# Editing a minibinder against Exosporium protein C

The target is Exosporium protein C from Cohnella.

Target sequence: MTRLLDARTSQNSSFARSLAIPLLPPSQEALFAVVGLNCLDPSGIVRAEFTASVSIQYEPGGLRDVTISVYRQLVRGNAALSGTVLVYTATLSEPTLVDASVRVFTVSGNDYDIPAEENSAVKYTVYVSGNATGMVRVGPESFSASLYCD

Starting binder: SIRRRLIRMVEELDENFFEELKDEEFAKEMAELALELLKDLYEEGEVSKEDYDYIMKQYEKLLPKNPSAAFQVIAGPRKYQEKIVKKAKKKL

Co-folded model of the target and the binder:
Amino acid sequence: MTRLLDARTSQNSSFARSLAIPLLPPSQEALFAVVGLNCLDPSGIVRAEFTASVSIQYEPGGLRDVTISVYRQLVRGNAALSGTVLVYTATLSEPTLVDASVRVFTVSGNDYDIPAEENSAVKYTVYVSGNATGMVRVGPESFSASLYCD
Amino acid sequence: SIRRRLIRMVEELDENFFEELKDEEFAKEMAELALELLKDLYEEGEVSKEDYDYIMKQYEKLLPKNPSAAFQVIAGPRKYQEKIVKKAKKKL
């Protein structure tokens, strides 16, 4: 029987053009979301489902890649119970653009069979990176995650 | 006090990170401290000239209108988070 353990949302921006945070080339990851999901009395397999959304304004130019990376760390309070592990990455390629444009990237993913301890939390830190200059985070951007046990 | 808060925010990266930055006065203080730390890291060779020049250009544009974004340009990159925390701890 599936049981919901926790659900959290991290929302840096809710509105179009509410941000102007440039991506740092080459491929530097920049934090855009953080959640901590409580893992109370789990039974069976612990897993998370999540959705990440980031909005990028592109200058005209050649092919550009945007990568979203989701890291997991197990914690109890402020104490780390594990190292930080990359559990999901997605690259979204945009072809050569003639004019400036804005794209909203929304991706969904899973983190399966999390080795979570009773009375711990699963912390996700979520980063975005770009492979070239000419990309700016303009908003909206957010991350939501739900933690289950089966 | 502000230095201790920066250390906590960037080291712990908890879900309040972005909520705290909505306070413009706090975000401005954090952005100004982050700049001081970045300059020190640059002088020590921990930040490349290319990165430093790009960050400074964006920071100067952002600080007057969006102090939260100015802070995030410096402290949001994963590459510099640990270095910023270590530098801030040395100055306590």

Every structure and binding outcome here is a computed prediction, with no experimental measurement behind it.

## Step 1: Ile55Val

The binder's Ile55, in helix 4, rests against the target's Leu24. With valine, predicted affinity is essentially unchanged, and the starting design remains the incumbent. The shorter side chain only grazes Leu24, suggesting that this contact contributes little.

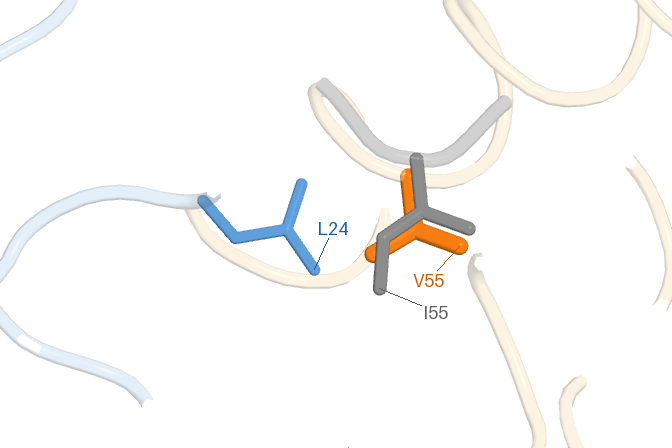
Ile55Val beside target Leu24, with the old side chain gray, the new one orange and target residues blue. These views use one predicted model apiece and draw its polar contacts as dashes; the discussion ignores those that don't recur across predictions.

## Step 2: Phe18Glu

In binder helix 2, Phe18 lies against the target's Asn12, Leu31, Phe32 and Ala33. Predicted affinity falls sharply, and the edit is dropped. No reliable binding arrangement emerges, probably because a charged carboxylate replaces an aromatic anchor on a largely nonpolar patch.

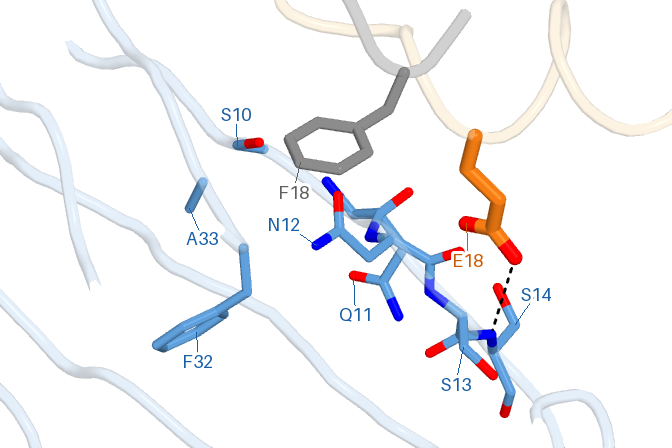
Phe18Glu with target Asn12, Phe32, Ala33 and nearby residues.

## Step 3: Pro77Ile

The binder's loop residue Pro77 touches the target's Leu24. Isoleucine is predicted to improve binding, giving a new incumbent. Ile77 meets target Ala30, and neighboring Arg78 gains a salt bridge to target Glu29, although some helix 4 contacts disappear. Removing proline's constraint may let the loop settle better against the target strand.

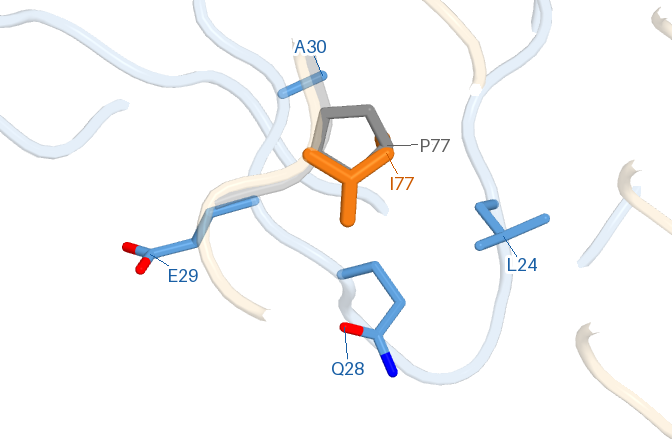
Pro77Ile with target Leu24, Gln28, Glu29 and Ala30.

## Step 4: Lys79Gln

Lys79, in binder helix 6, brushes the target's Gln28. Predicted binding holds level, so the incumbent stays. Gln79 contacts target Gln28 and Glu29, hydrogen bonding to Glu29's backbone and side chain. These bonds may simply replace bonds to water, for little net gain.

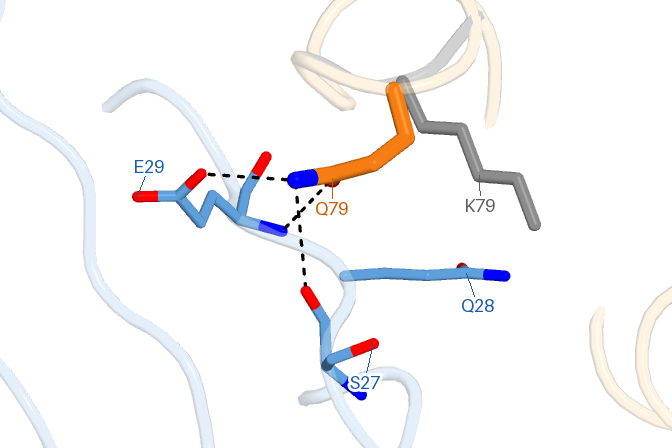
Lys79Gln with target Ser27, Gln28 and Glu29.

## Step 5: Phe17Pro, Gln72His and Gln81Glu

The binder's Phe17 leans on target Leu31, Gln72 lightly touches target Asn12, Ile21, Leu31 and Arg137, and Gln81 hydrogen bonds to target Tyr127. The combination is predicted to bind far worse and is discarded.

Pro17 only skims target Val34, His72 sits against Ile21, and Glu81 keeps the Tyr127 bond. The binder's Leu13 and Phe18 lose target Thr125 and Ala33, respectively. Proline could disturb helix 2, but this step cannot apportion blame.

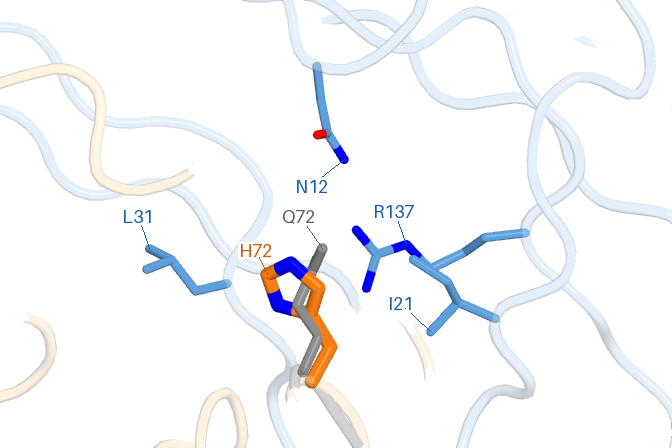
Gln72His with target Asn12, Ile21, Leu31 and Arg137.

## Step 6: Arg78Tyr

The binder's Arg78, in helix 6, forms a backbone hydrogen bond and a salt bridge with target Glu29, and lies against Glu29, Tyr71 and Tyr127. Predicted binding is much weaker with tyrosine, so arginine stays. Tyr78 keeps the backbone bond and the Glu29 and Tyr127 packing, but loses the salt bridge and Tyr71. The site seems to need arginine's reach and positive charge.

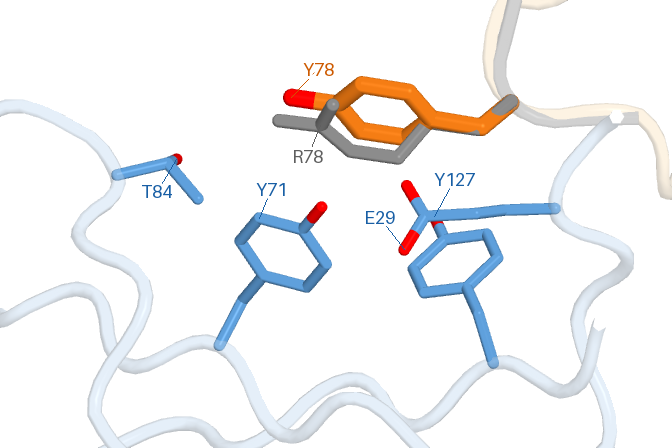
Arg78Tyr with target Glu29, Tyr71, Thr84 and Tyr127.

## Step 7: Gln72His

This edit now comes alone, replacing the helix 5 glutamine that brushes the target's Asn12, Ile21, Leu31 and Arg137. Predicted affinity falls steeply, and the incumbent stands. His72 packs against Ile21 only; its rigid ring may fit this partly polar site poorly. This edit could account for step 5's result, though that does not clear the other two.

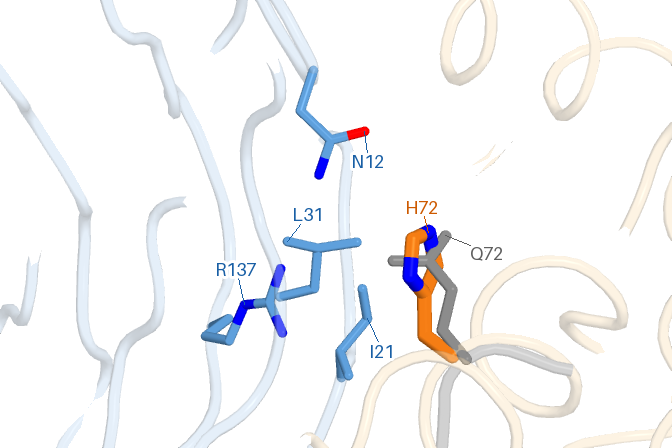
Gln72His amid target Asn12, Ile21, Leu31 and Arg137.

## Step 8: Glu15Leu

The binder's loop residue Glu15 makes a salt bridge with target Arg8, touches Val35 and hydrogen bonds to the backbone of Gly36. Leucine is predicted to impair binding and is not kept. It contacts Val35 and Gly36 but can make neither polar interaction, a likely reason for the loss.

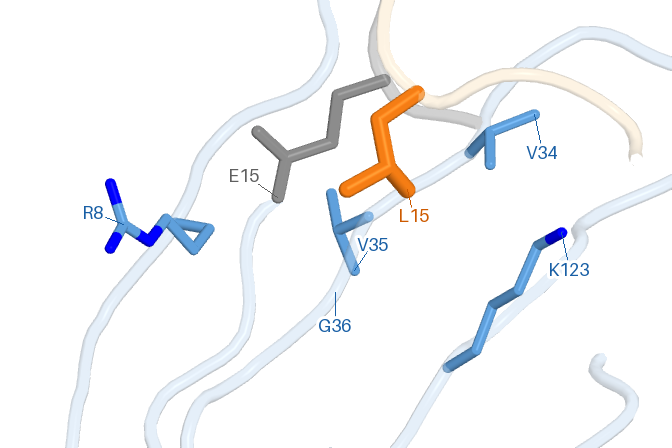
Glu15Leu with target Arg8, Val34, Val35, Gly36 and Lys123.

## Step 9: Glu12Leu, Leu13Phe and Lys79Phe

The binder's Glu12, in helix 1, touches target Asn78 and bonds through its backbone to target Lys123. Leu13 rests on target Thr125, and Lys79 grazes target Gln28. This design is predicted to bind worse and is set aside.

Leu12 and Phe79 preserve the old contacts, while Phe13 moves to target Leu31 and Tyr127, and binder Glu15 loses its salt bridge. The larger ring may shift the loop, but no edit is isolated.

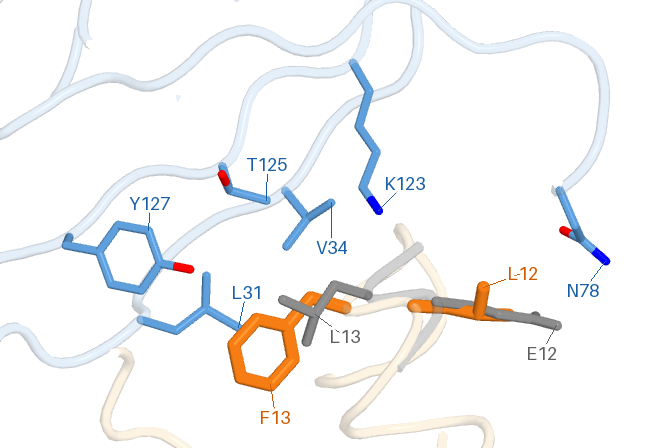
Leu13Phe and Glu12Leu with target Leu31, Asn78, Lys123, Thr125 and Tyr127.

## Step 10: Asp14Ala, Glu15Leu and Phe17Pro

The binder's Asp14 skims target Val34, Glu15 engages target Arg8, Val35 and Gly36, and Phe17 covers target Leu31. Predicted affinity falls a long way, and none of the edits is retained.

Ala14 grazes Val34 and Val35, Leu15 meets Arg8 without a salt bridge, and Pro17 shifts to Val34. The drop exceeds that of Glu15Leu alone, so the other edits probably add to the cost.

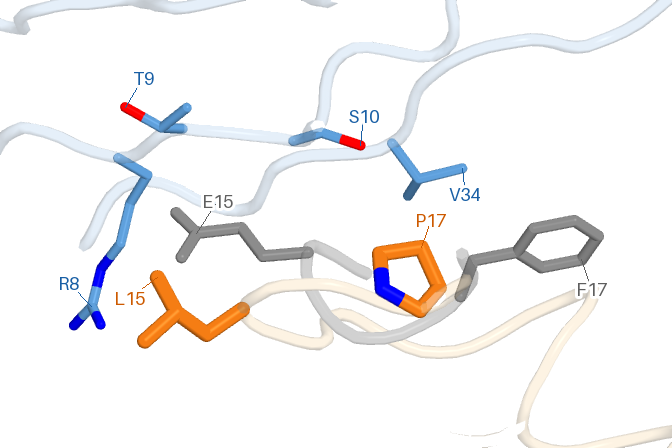
Glu15Leu and Phe17Pro near target Arg8, Thr9, Ser10 and Val34, with the old binder overlaid on the edited model.

## Step 11: Glu12Gln

The binder's Glu12 contacts the target's Asn78 and Lys123. Glutamine leaves predicted affinity about where it was, and the incumbent remains. Gln12 loses Asn78 but keeps the backbone bond to Lys123, so the negative charge appears dispensable.

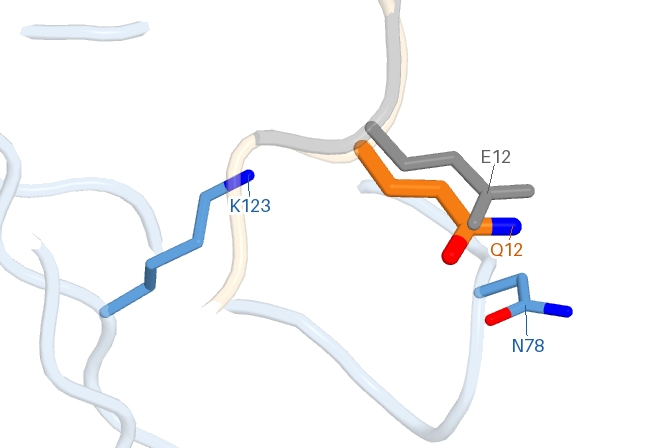
Glu12Gln with target Asn78 and Lys123.

## Step 12: Glu12Asn, Tyr54Phe and Lys79Gln

The binder's Glu12 meets target Asn78 and Lys123, Tyr54 in helix 4 lies against target Leu24, Pro25 and Thr133, and Lys79 brushes target Gln28. Predicted binding is stronger, and all three edits enter the incumbent.

Asn12 keeps the Lys123 backbone bond, Phe54 retains tyrosine's packing, and Gln79 bonds to target Glu29 again. Lys79Gln alone was neutral, so the gain may come from the other edits or from the combination.

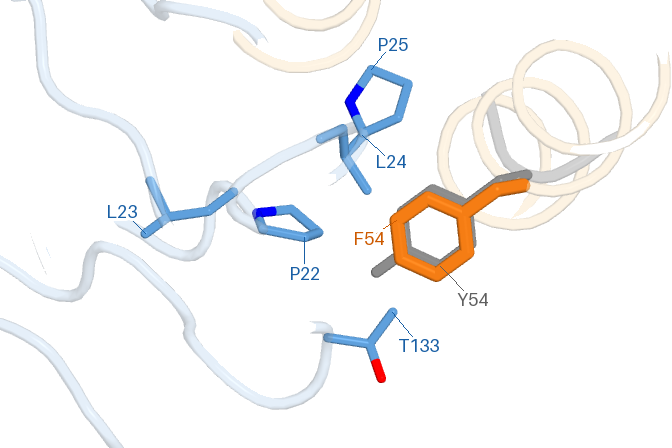
Tyr54Phe with target Pro22, Leu23, Leu24, Pro25 and Thr133.

## Step 13: Asp14His, Phe17Ile and Phe54Ile

The binder's Asp14 grazes target Val34, Phe17 touches target Leu31, and Phe54 covers target Leu24, Pro25 and Thr133. Together the edits are predicted to impair binding severely, and they are dropped.

The binder docks differently: His14 brushes target Phe15 and Ser18, Ile17 has no consistent partner, and Ile54 lands on Leu31 and Tyr127. Losing both rings may undermine the original placement.

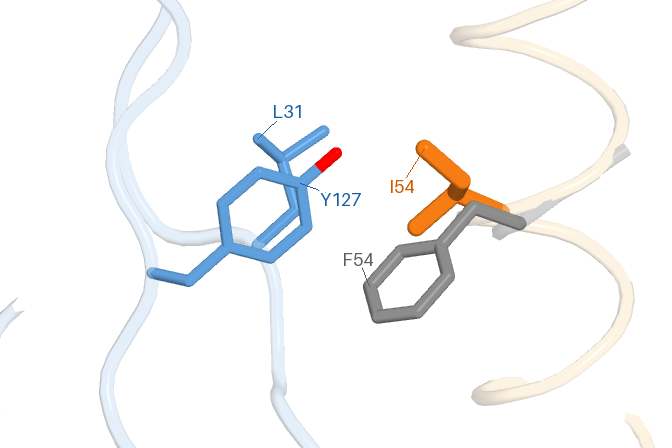
Phe54Ile with target Leu31 and Tyr127, the old binder overlaid on the edited model.

## Step 14: Asp51Asn

Asp51, in binder helix 4, sits against the target's Pro25. Predicted affinity scarcely moves, so aspartate stays. Asn51 lightly touches target Pro25, Pro26 and Gln28, suggesting that charge matters little here.

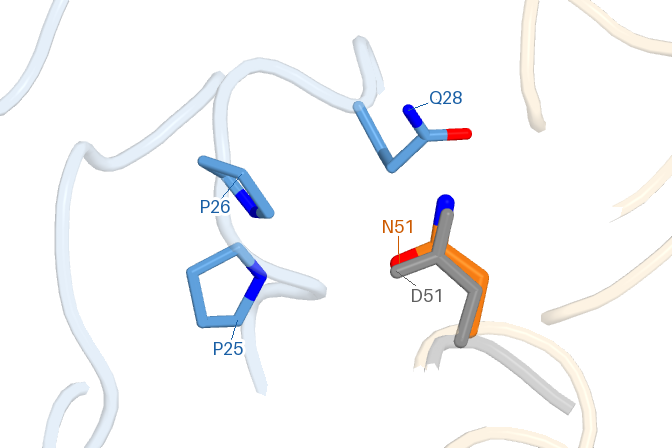
Asp51Asn with target Pro25, Pro26 and Gln28.

## Step 15: Leu13Phe, Glu15Asp and Leu62Ile

The binder's Leu13 rests on target Thr125 and bonds through its backbone to target Lys123. Glu15 now packs only against target Val35, and Leu62 skims target Ala20 and Pro22. Predicted binding is weaker, leaving the incumbent in place.

Asp15 and Ile62 keep their predecessors' contacts, but Phe13 trades Thr125 and Lys123 for target Leu31. This echoes step 9 and makes Phe13 a suspect, though it is never tested alone.

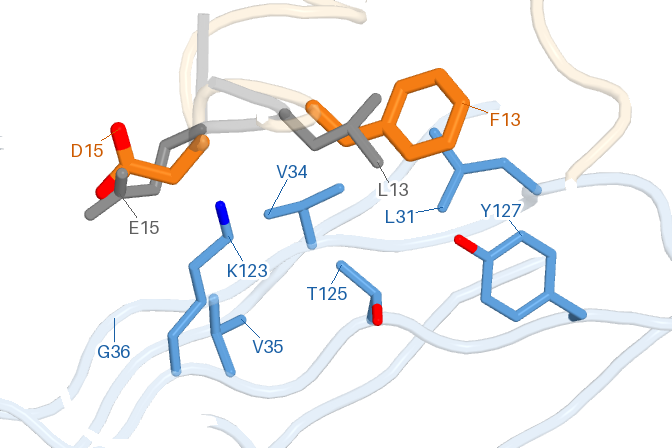
Leu13Phe and Glu15Asp with target Leu31, Val35, Lys123 and Thr125.

## Step 16: Asn12Ile

The binder's Asn12 makes a backbone hydrogen bond to the target's Lys123. Isoleucine is predicted to bind about equally well and is not adopted. It keeps that bond and touches target Asn78. Every side chain tried here preserves the bond, which may explain the tolerance.

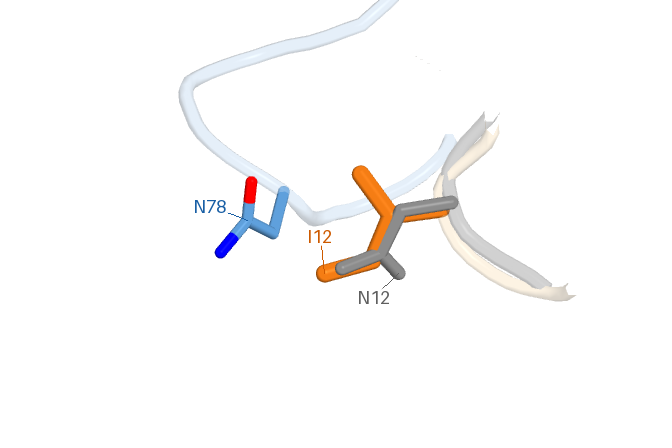
Asn12Ile beside target Asn78.

## Step 17: Val73Phe

Val73, in binder helix 5, touches the target's Leu24. Predicted affinity rises with phenylalanine, and the edit is kept. Phe73 lies against target Ile21 and Pro22, while binder Asp51 and Ile55 reach Leu24. Binder Phe54 gains Pro22 but loses Pro25 and Thr133, and Ile77 leaves target Ala30. The larger ring probably fills space along this nonpolar loop.

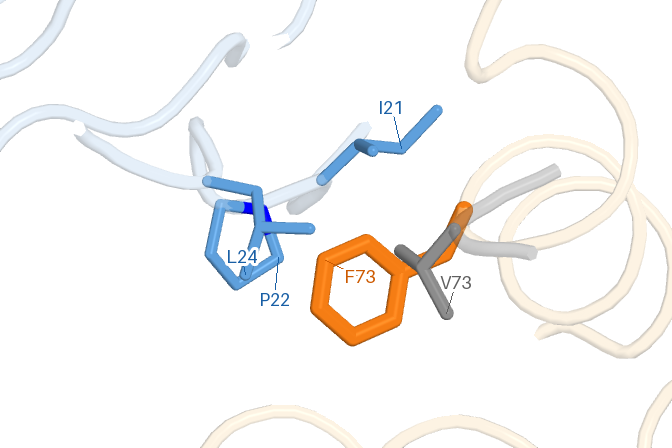
Val73Phe with target Ile21, Pro22 and Leu24.

## The resulting design

The best design carries Glu12Asn, Tyr54Phe, Val73Phe, Pro77Ile and Lys79Gln. It is predicted to bind far better than the start, with a confidently modelled interface.

Final binder: SIRRRLIRMVENLDENFFEELKDEEFAKEMAELALELLKDLYEEGEVSKEDYDFIMKQYEKLLPKNPSAAFQFIAGIRQYQEKIVKKAKKKL

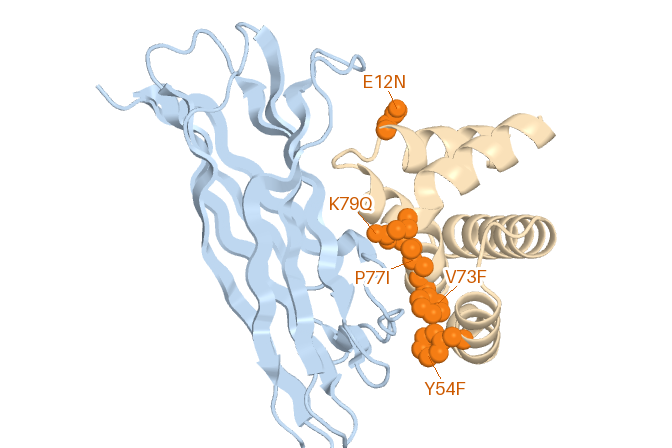
The final complex, with the target pale blue, the binder pale orange and side chains that differ from the start as orange spheres.

## What this target wants

The predictions favor nonpolar cover on two target surfaces. The strand from Leu31 to Ala33 takes the binder's Phe18, supported by Phe17. The loop around Ile21, Pro22 and Leu24 takes Phe73 and Phe54.

Between them, the favored binder has isoleucine rather than proline at 77, with Gly76 and Arg78 pairing their backbones with target Leu31 and Glu29. Position 78 suits arginine, which pairs its charge with Glu29 and reaches target Tyr71 and Tyr127. Position 72 suits glutamine, which bonds to target Asn12 in the final model. Binder positions 12, 51, 55 and 79 tolerate some variation.

The predictions argue against glutamate at 18, histidine at 72, tyrosine at 78 and leucine at 15. Phenylalanine at 13 and replacements for Phe17 also look unfavorable, though that evidence comes only from combined edits.